Changing a helical minibinder against a DUF1462 family protein

A protein surface that mixes exposed nonpolar side chains with polar and charged groups poses an awkward chemical problem. A binder has to cover the greasy parts closely, while replacing the hydrogen bonds that any buried polar groups once made with water. The site considered here, on a DUF1462 family protein from Ignavibacteria, was such a surface. All structures and binding outcomes below are computational predictions, and none came from an assay.

Target sequence: MQSKIKLQIFGMPIAACDENKTWRAASNMVFRKITDKFGSIVECEYIELYSPESFSHSEVMKLLKENNEKPPYIFINNELVKSNGKLSERVIITEIEKVFLINTKGNT

Starting binder, a 75-residue minibinder: HPAASAATQREKRRRERRILRQLRELQREYRRVIRLLAAASAGSSEERAELRAEIKRLQKRFVDVYDEMQAVKQQ

Backbone model:
Amino acid sequence: MQSKIKLQIFGMPIAACDENKTWRAASNMVFRKITDKFGSIVECEYIELYSPESFSHSEVMKLLKENNEKPPYIFINNELVKSNGKLSERVIITEIEKVFLINTKGNT
Amino acid sequence: HPAASAATQREKRRRERRILRQLRELQREYRRVIRLLAAASAGSSEERAELRAEIKRLQKRFVDVYDEMQAVKQQ
Repeated sequence: MQSKIKLQIFGMPIAACDENKTWRAASNMVFRKITDKFGSIVECEYIELYSPESFSHSEVMKLLKENNEKPPYIFINNELVKSNGKLSERVIITEIEKVFLINTKGNT
Repeated sequence: HPAASAATQREKRRRERRILRQLRELQREYRRVIRLLAAASAGSSEERAELRAEIKRLQKRFVDVYDEMQAVKQQ
């Protein structure tokens, strides 16, 4: 029974990360690449900021209240790994691989 | 207190439901204003500035509603 890795991207509703793409659409493109590489062991979820769903994420609400870190917020296993700027699948893959290395070394 | 707990929990749940209704309305309004801003990309800079100001006001209201929910949950 392998521990699943949770990848969550919290993005602004509707607003384009570029002129032709919403943050949700950009996130879903990243999620497809993550799923292609890691399979179902990585569970991917997009959460719209300023939504009822975001209420259950107190660390995200703290980020919004403090306004020091700009969205999008990328969480892996409930830890913020990146904020602000474009979504980079390469950066996200690197962060996921760090988690695999930690888990694998601890489970030998 | 078991008895106080039962009556207090009913009141708390009623408040939580009211807050959730406010939140759903707020989200709907927020999405509407963001769509207006996207549609106004070729519009006047004054119109866009007004929509951005409205977005900031709604974001603050969202945080205020969240804080209200947290206060209710502590009761």

In the starting model, the binder's first helix laid L23, Q27, Y30, R31, I34 and R35 across target P13, I14, E48, Y50, S51, P52 and F55. Its second helix brought Q59, F62, V63, V65, Y66 and D67 against target Y50, S51, F55, M61 and K65. A script chose the changes, and each trial was made in, and compared with, the best design so far, called the incumbent.

Trial 1 was Y30V/F62L. Binder Y30 had rested against target P13 and Y50, and binder F62 against target Y50, S51, F55 and M61. Placed in the incumbent, the pair shifted predicted binding very unfavorably. No reliable bound arrangement emerged. Replacing both rings with smaller aliphatic groups probably removed too much contact surface, though the cost could not be divided between them.

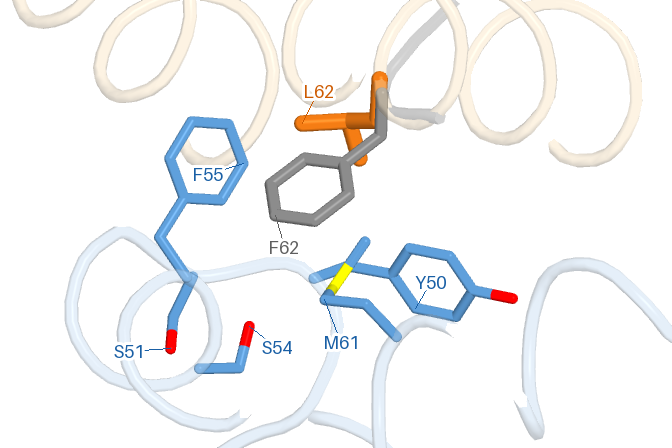
F62L, with the variant laid onto the earlier pose, shows the old side chain in gray, the new one in orange and target Y50, S51, F55 and M61 in blue. In every panel, a dashed line is a polar contact in that particular model; the text goes by what most predictions agree on, which may be fewer bonds.

Trial 2 tested Q59W/F62N. Binder Q59 had touched target Y50, a neighbor it shared with binder F62. The predicted effect on binding was strongly negative, and the model could not settle on a placement. A small amide may have been a poor substitute for a ring beside target F55 and M61, or tryptophan may have crowded Y50.

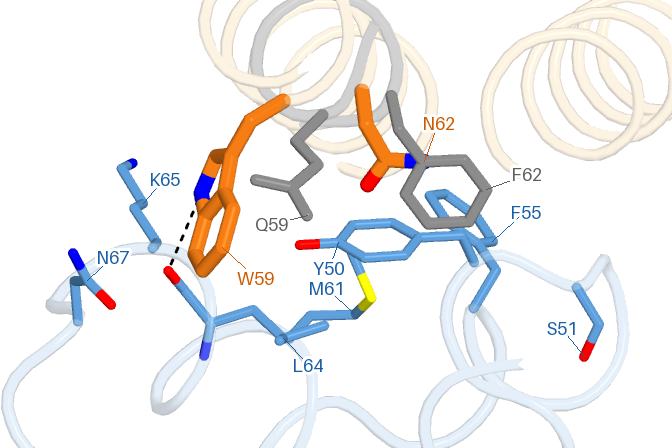
F62N and Q59W are shown near target Y50, F55, M61 and K65.

Trial 3 made the single change D67R, where the binder's aspartate had formed a salt bridge with target K65. In this binder, the change sharply reduced predicted binding. The complex could no longer be modelled with confidence. The likely reason was charge reversal, which put a positive group beside the lysine in place of its negative partner.

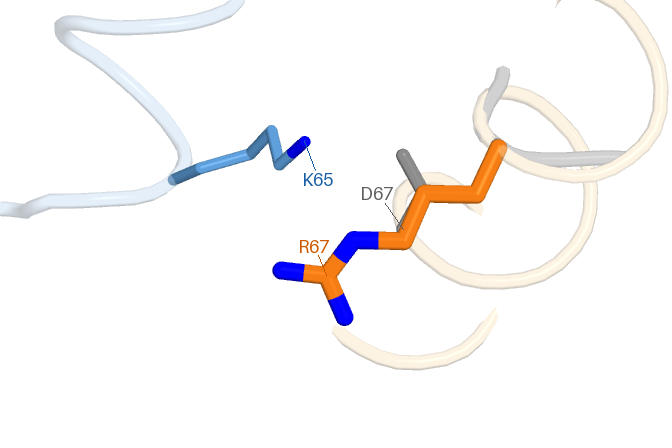
D67R is shown beside target K65, with the variant laid onto the earlier pose.

Trial 4 combined F62Y/Y66W. Binder F62 had sat among target Y50, S51, F55 and M61, and binder Y66, a helical turn along, had met F55 and M61. The pair shifted predicted binding favorably and gave a new incumbent. Y62 kept the ring's contacts and added hydrogen bonds to target S54 and the backbone of S51 and F55. W66 reached beyond F55 and M61 to target S58 and K62. These gains apparently outweighed losses on the first helix, where binder Q27 let go of target E48 and S51, and binder R35 left target I14. Either change, or both, could have supplied the benefit.

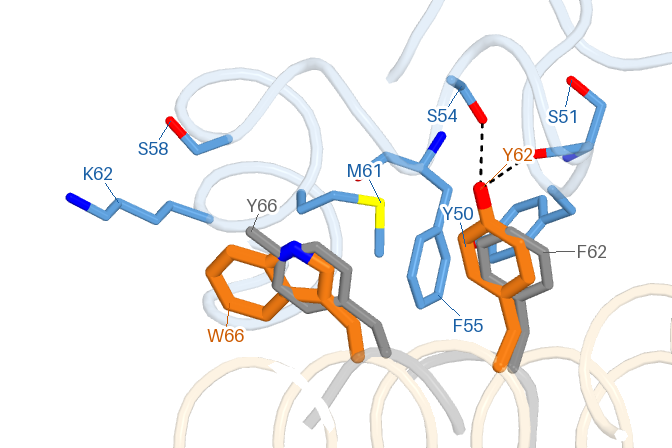
F62Y and Y66W are shown with target Y50, S51, S54, F55, S58, M61 and K62.

Trial 5 tried Q59F, replacing the binder glutamine that lay against target Y50. Its effect on computed binding was strongly negative. No trustworthy complex was obtained, so there were no new contacts to inspect. Aromatic rings often pair well, but this position may have lacked room for one, or may have suited a polar tip.

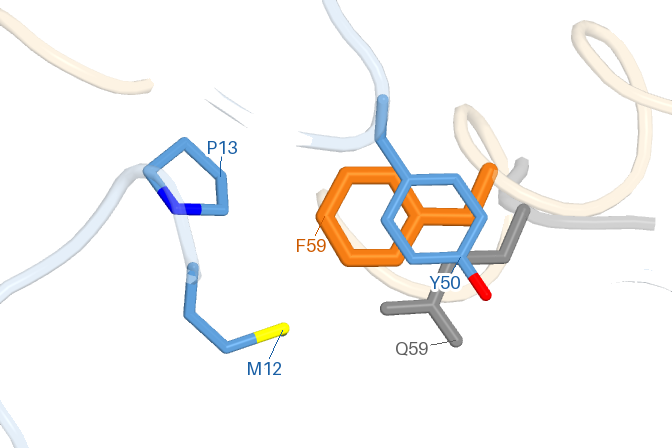
Q59F is shown near target M12, P13 and Y50.

Trial 6 was Y62S/M69L. Binder Y62 had supplied its ring contacts and hydrogen bonds, while binder M69 had touched target F55. Together the changes reduced predicted binding. S62 retained only F55, and L69 had no consistent partner. Binder L23 also lost target P52, and binder V65 lost F55. Serine has a hydroxyl too, but was presumably too short to put it where tyrosine had. The share owed to M69L was unknown.

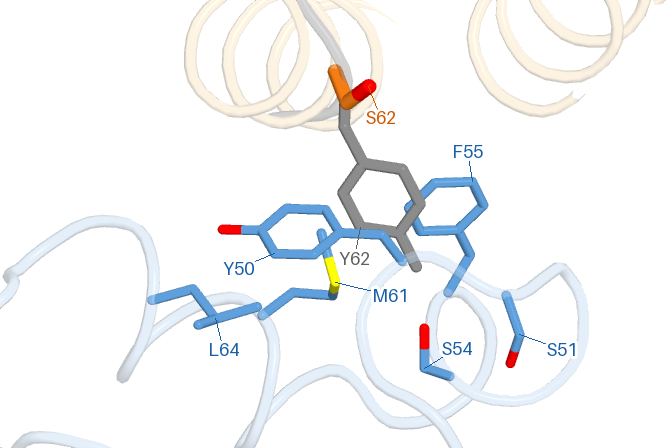
Y62S is shown with target Y50, S51, S54, F55 and M61.

Trial 7 introduced W66A, where the binder's tryptophan had spanned target F55, S58, M61 and K62. This produced a large unfavorable shift in predicted binding. Alanine touched only F55, and binder V65 lost its contact with that ring, although binder Q27 regained target S51. A methyl group evidently could not cover the surface beneath the indole.

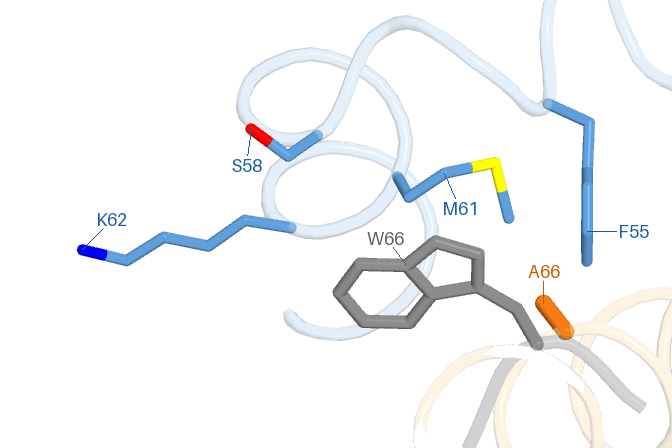
W66A is shown with target F55, S58, M61 and K62.

Trial 8 made the change Q27S on the binder's first helix, where the glutamine by then touched only target P52. The predicted effect on binding was positive, and this design became the incumbent. S27 kept P52 and formed a hydrogen bond to the backbone of target Y50. A short side chain probably suited this close approach, placing its hydroxyl with little flexibility to give up.

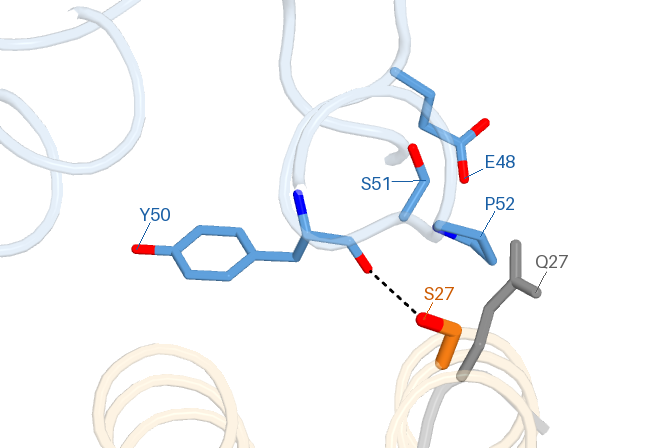
Q27S is shown with target E48, Y50, S51 and P52.

Trial 9 paired L23D/Y62I. Binder L23 had lain against target P52 and F55, and binder Y62 had linked target Y50, S51, S54, F55 and M61. In this binder, the pair lowered predicted binding. D23 only grazed P52, I62 kept only F55, and the binder moved on the target. Binder V63 now met Y50 and F55, and binder W66 traded target S58 for P52, while binder S27 lost P52 and V65 lost F55. A charge facing nonpolar rings and the missing tyrosine hydrogen bonds were both plausible causes.

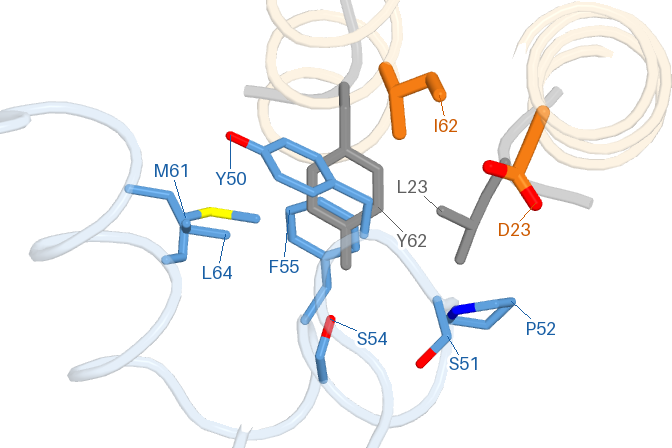
Y62I and L23D are shown with target Y50, S51, P52, S54, F55 and M61.

Trial 10 examined Y62L alone, exchanging the binder's hydrogen-bonded ring for an aliphatic side chain. Placed in the incumbent, it shifted predicted binding unfavorably. Leucine still touched target Y50 and F55, but lost S51, M61 and the hydrogen bonds. Binder S27 gained F55, while binder V65 and M69 lost it and binder L23 lost target P52. Nonpolar character alone seemed insufficient here, although the trial did not separate the value of the ring from that of its hydroxyl.

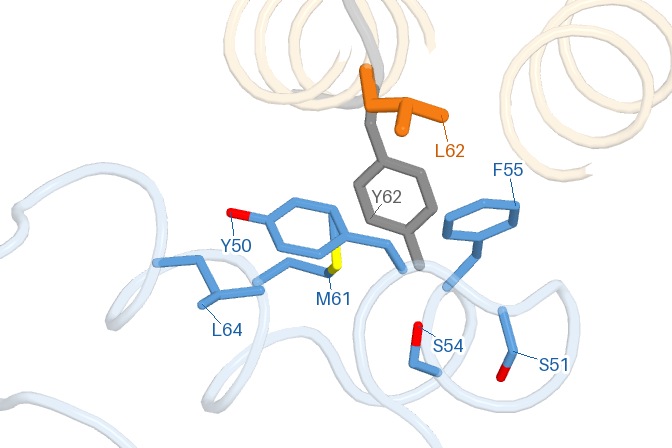
Y62L is shown with target Y50, S51, S54, F55 and M61.

Trial 11 tested L23S/Y62R, at the binder positions that had flanked target F55, with L23 also meeting target P52 and Y62 bonding to target S54 and the nearby backbone. The effect on modelled binding was strongly negative. S23 kept the leucine's partners, but R62 formed a salt bridge with target E48 in a displaced complex. Binder L20 gained P52 and F55, and R24 gained P52, while binder Y30 and Q59 lost target Y50 and binder V63 lost target K65. The new salt bridge apparently could not repay the contacts surrendered.

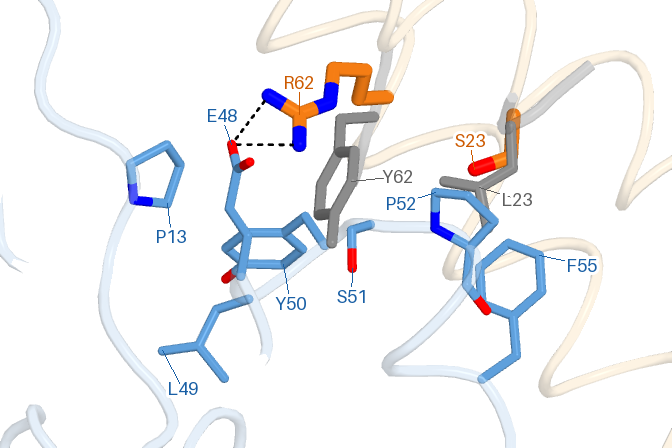
Y62R and L23S are shown with target E48, Y50, P52 and F55, with the old binder laid onto the new pose.

Trial 12 was W66I. In this incumbent, binder W66 had covered target F55, S58 and M61 and made a hydrogen bond to the F55 backbone. The change greatly reduced predicted binding and left the binder's placement uncertain. Isoleucine has neither a broad face nor a side-chain hydrogen-bond donor. Taken with W66A, this suggested that the position needed a large ring.

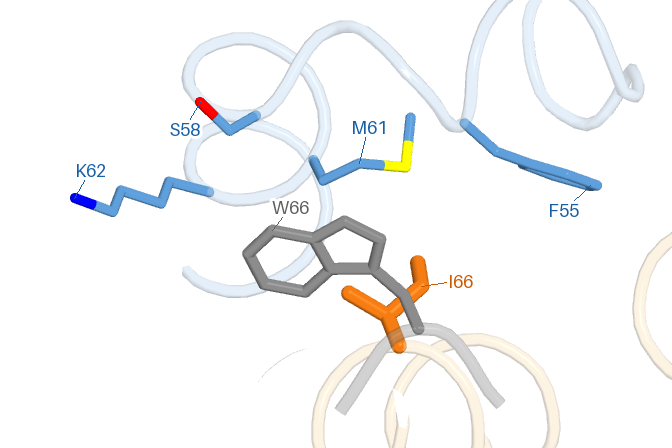
W66I is shown with target F55, S58, M61 and K62.

Trial 13 combined L23D/Q59W. Binder L23 had contacted target P52 and F55, and binder Q59 had contacted target Y50. The pair shifted predicted binding far in the unfavorable direction. D23 kept F55 but lost P52, W59 both touched and hydrogen bonded to Y50, and binder L20 gained F55. The contacts did little to explain so large a fall, though stripping water from the aspartate or accommodating the tryptophan could have been costly.

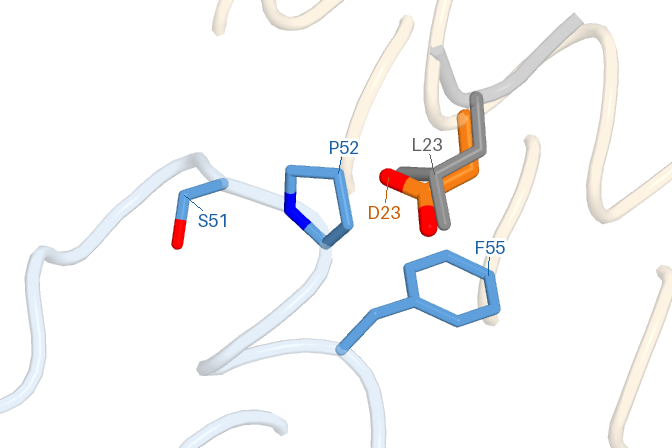
L23D is shown with target S51, P52 and F55.

Trial 14 tried L23F, enlarging the binder residue that faced target P52 and F55. Its predicted effect on binding was negative. F23 touched F55 but not P52, and binder Y62 and V65 both lost F55. The bulkier ring probably disturbed the way the two helices shared that target side chain.

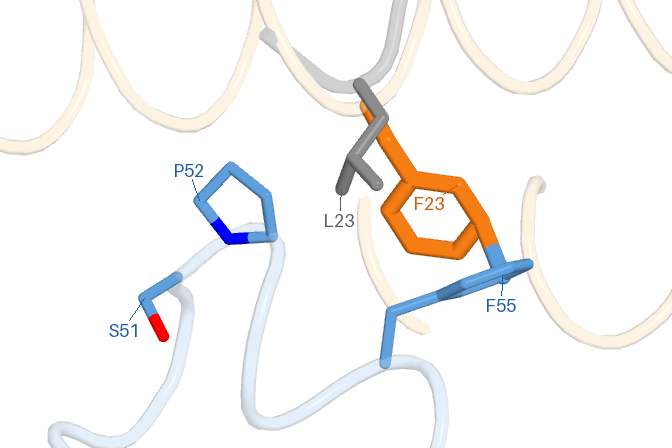
L23F is shown with target S51, P52 and F55.

Trial 15 made the change M69A, where the binder's methionine had touched target F55. In this binder, it did not appreciably alter predicted binding, and the incumbent was kept. Alanine still met F55, suggesting that the rest of the methionine contributed little.

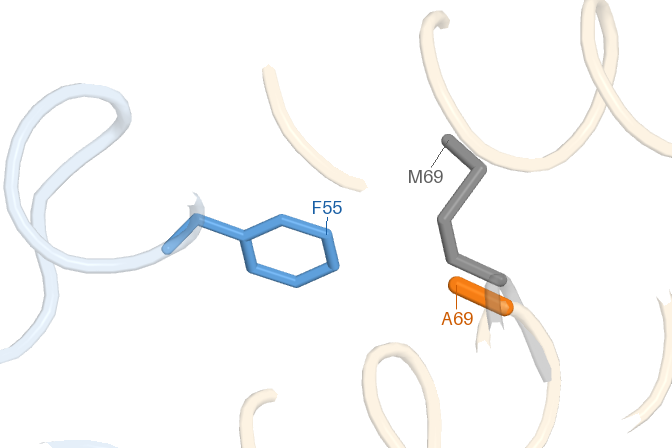
M69A is shown beside target F55.

Trial 16 introduced I34W/Q59I. Binder I34 had nestled against target P13 and I14, and binder Q59 against target Y50. The pair caused a large unfavorable shift in computed binding. W34 made only glancing contact with the same loop residues, while I59 still met Y50. Tryptophan may have fitted the loop poorly, but the loss of a polar group at position 59 could also have mattered.

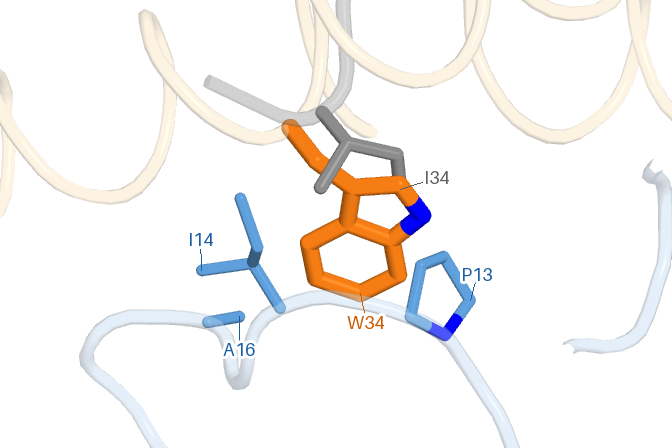
I34W is shown with target P13, I14 and A16.

Trial 17 paired L23V/Q59E. Binder L23 had rested on target P52 and F55, and binder Q59 on target Y50. The predicted effect on binding was positive, making this the incumbent. Both new residues kept their predecessors' partners, while binder I19 and L20 gained F55 and binder R24 gained P52. The smaller valine may have let the first helix settle closer, and glutamate preserved glutamine's shape and polar character without forming a salt bridge to the target. Neither change was tested alone.

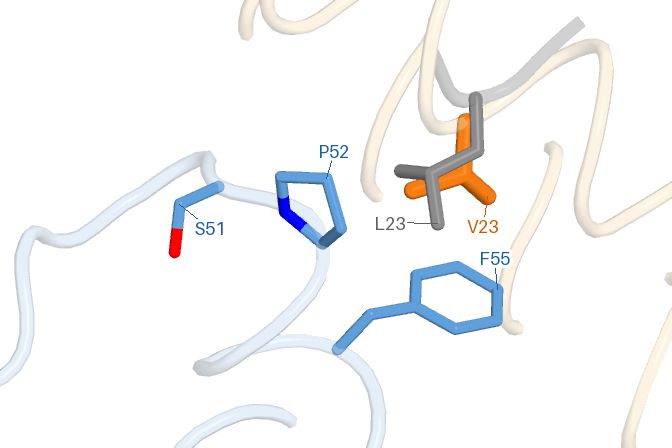
L23V is shown with target S51, P52 and F55.

The best design overall came from trial 17 and carried L23V/Q27S/Q59E/F62Y/Y66W. Its interface was modelled with confidence, and its predicted binding was far better than that of the starting binder.

Final sequence: HPAASAATQREKRRRERRILRQVRELSREYRRVIRLLAAASAGSSEERAELRAEIKRLEKRYVDVWDEMQAVKQQ

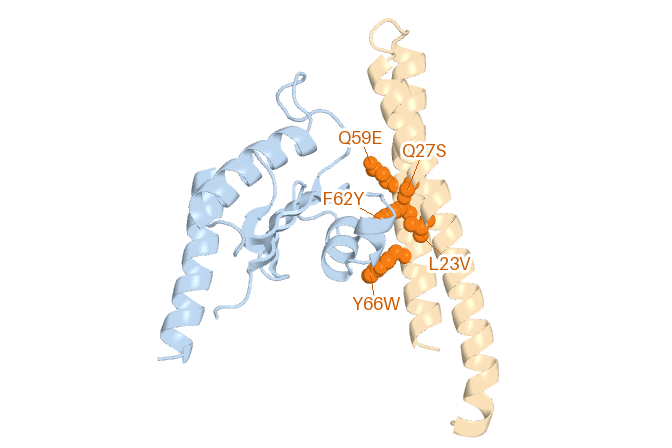
The whole final complex is shown with the target in pale blue, the binder in pale orange and the side chains that differ from the start as orange spheres.

The predictions favored a binder that surrounded target F55 and its neighbors with well-fitted side chains, some also able to hydrogen bond. Binder positions 62 and 66 carried the core. Tyrosine at 62 joined ring contacts with bonds to target S54 and the nearby backbone, while tryptophan at 66 covered target F55, S58 and M61. Around them, the models preferred a small hydroxyl at binder 27 to reach the target Y50 backbone, a modest aliphatic residue at 23 against target P52 and F55, and an acid at 67 opposite target K65. Glutamine or glutamate suited binder 59, and position 69 tolerated alanine. Binder Y30 and I34 at the target's P13 loop, and binder R31 paired with target E48, persisted in the final model, though none was tested alone.

The predictions argued against giving up the rings at binder 62 and 66, putting a positive charge at 67, or placing phenylalanine at 23 or 59. With less certainty, because the changes came in pairs, they also discouraged aspartate at 23, valine at 30, tryptophan at 34, and tryptophan or isoleucine at 59.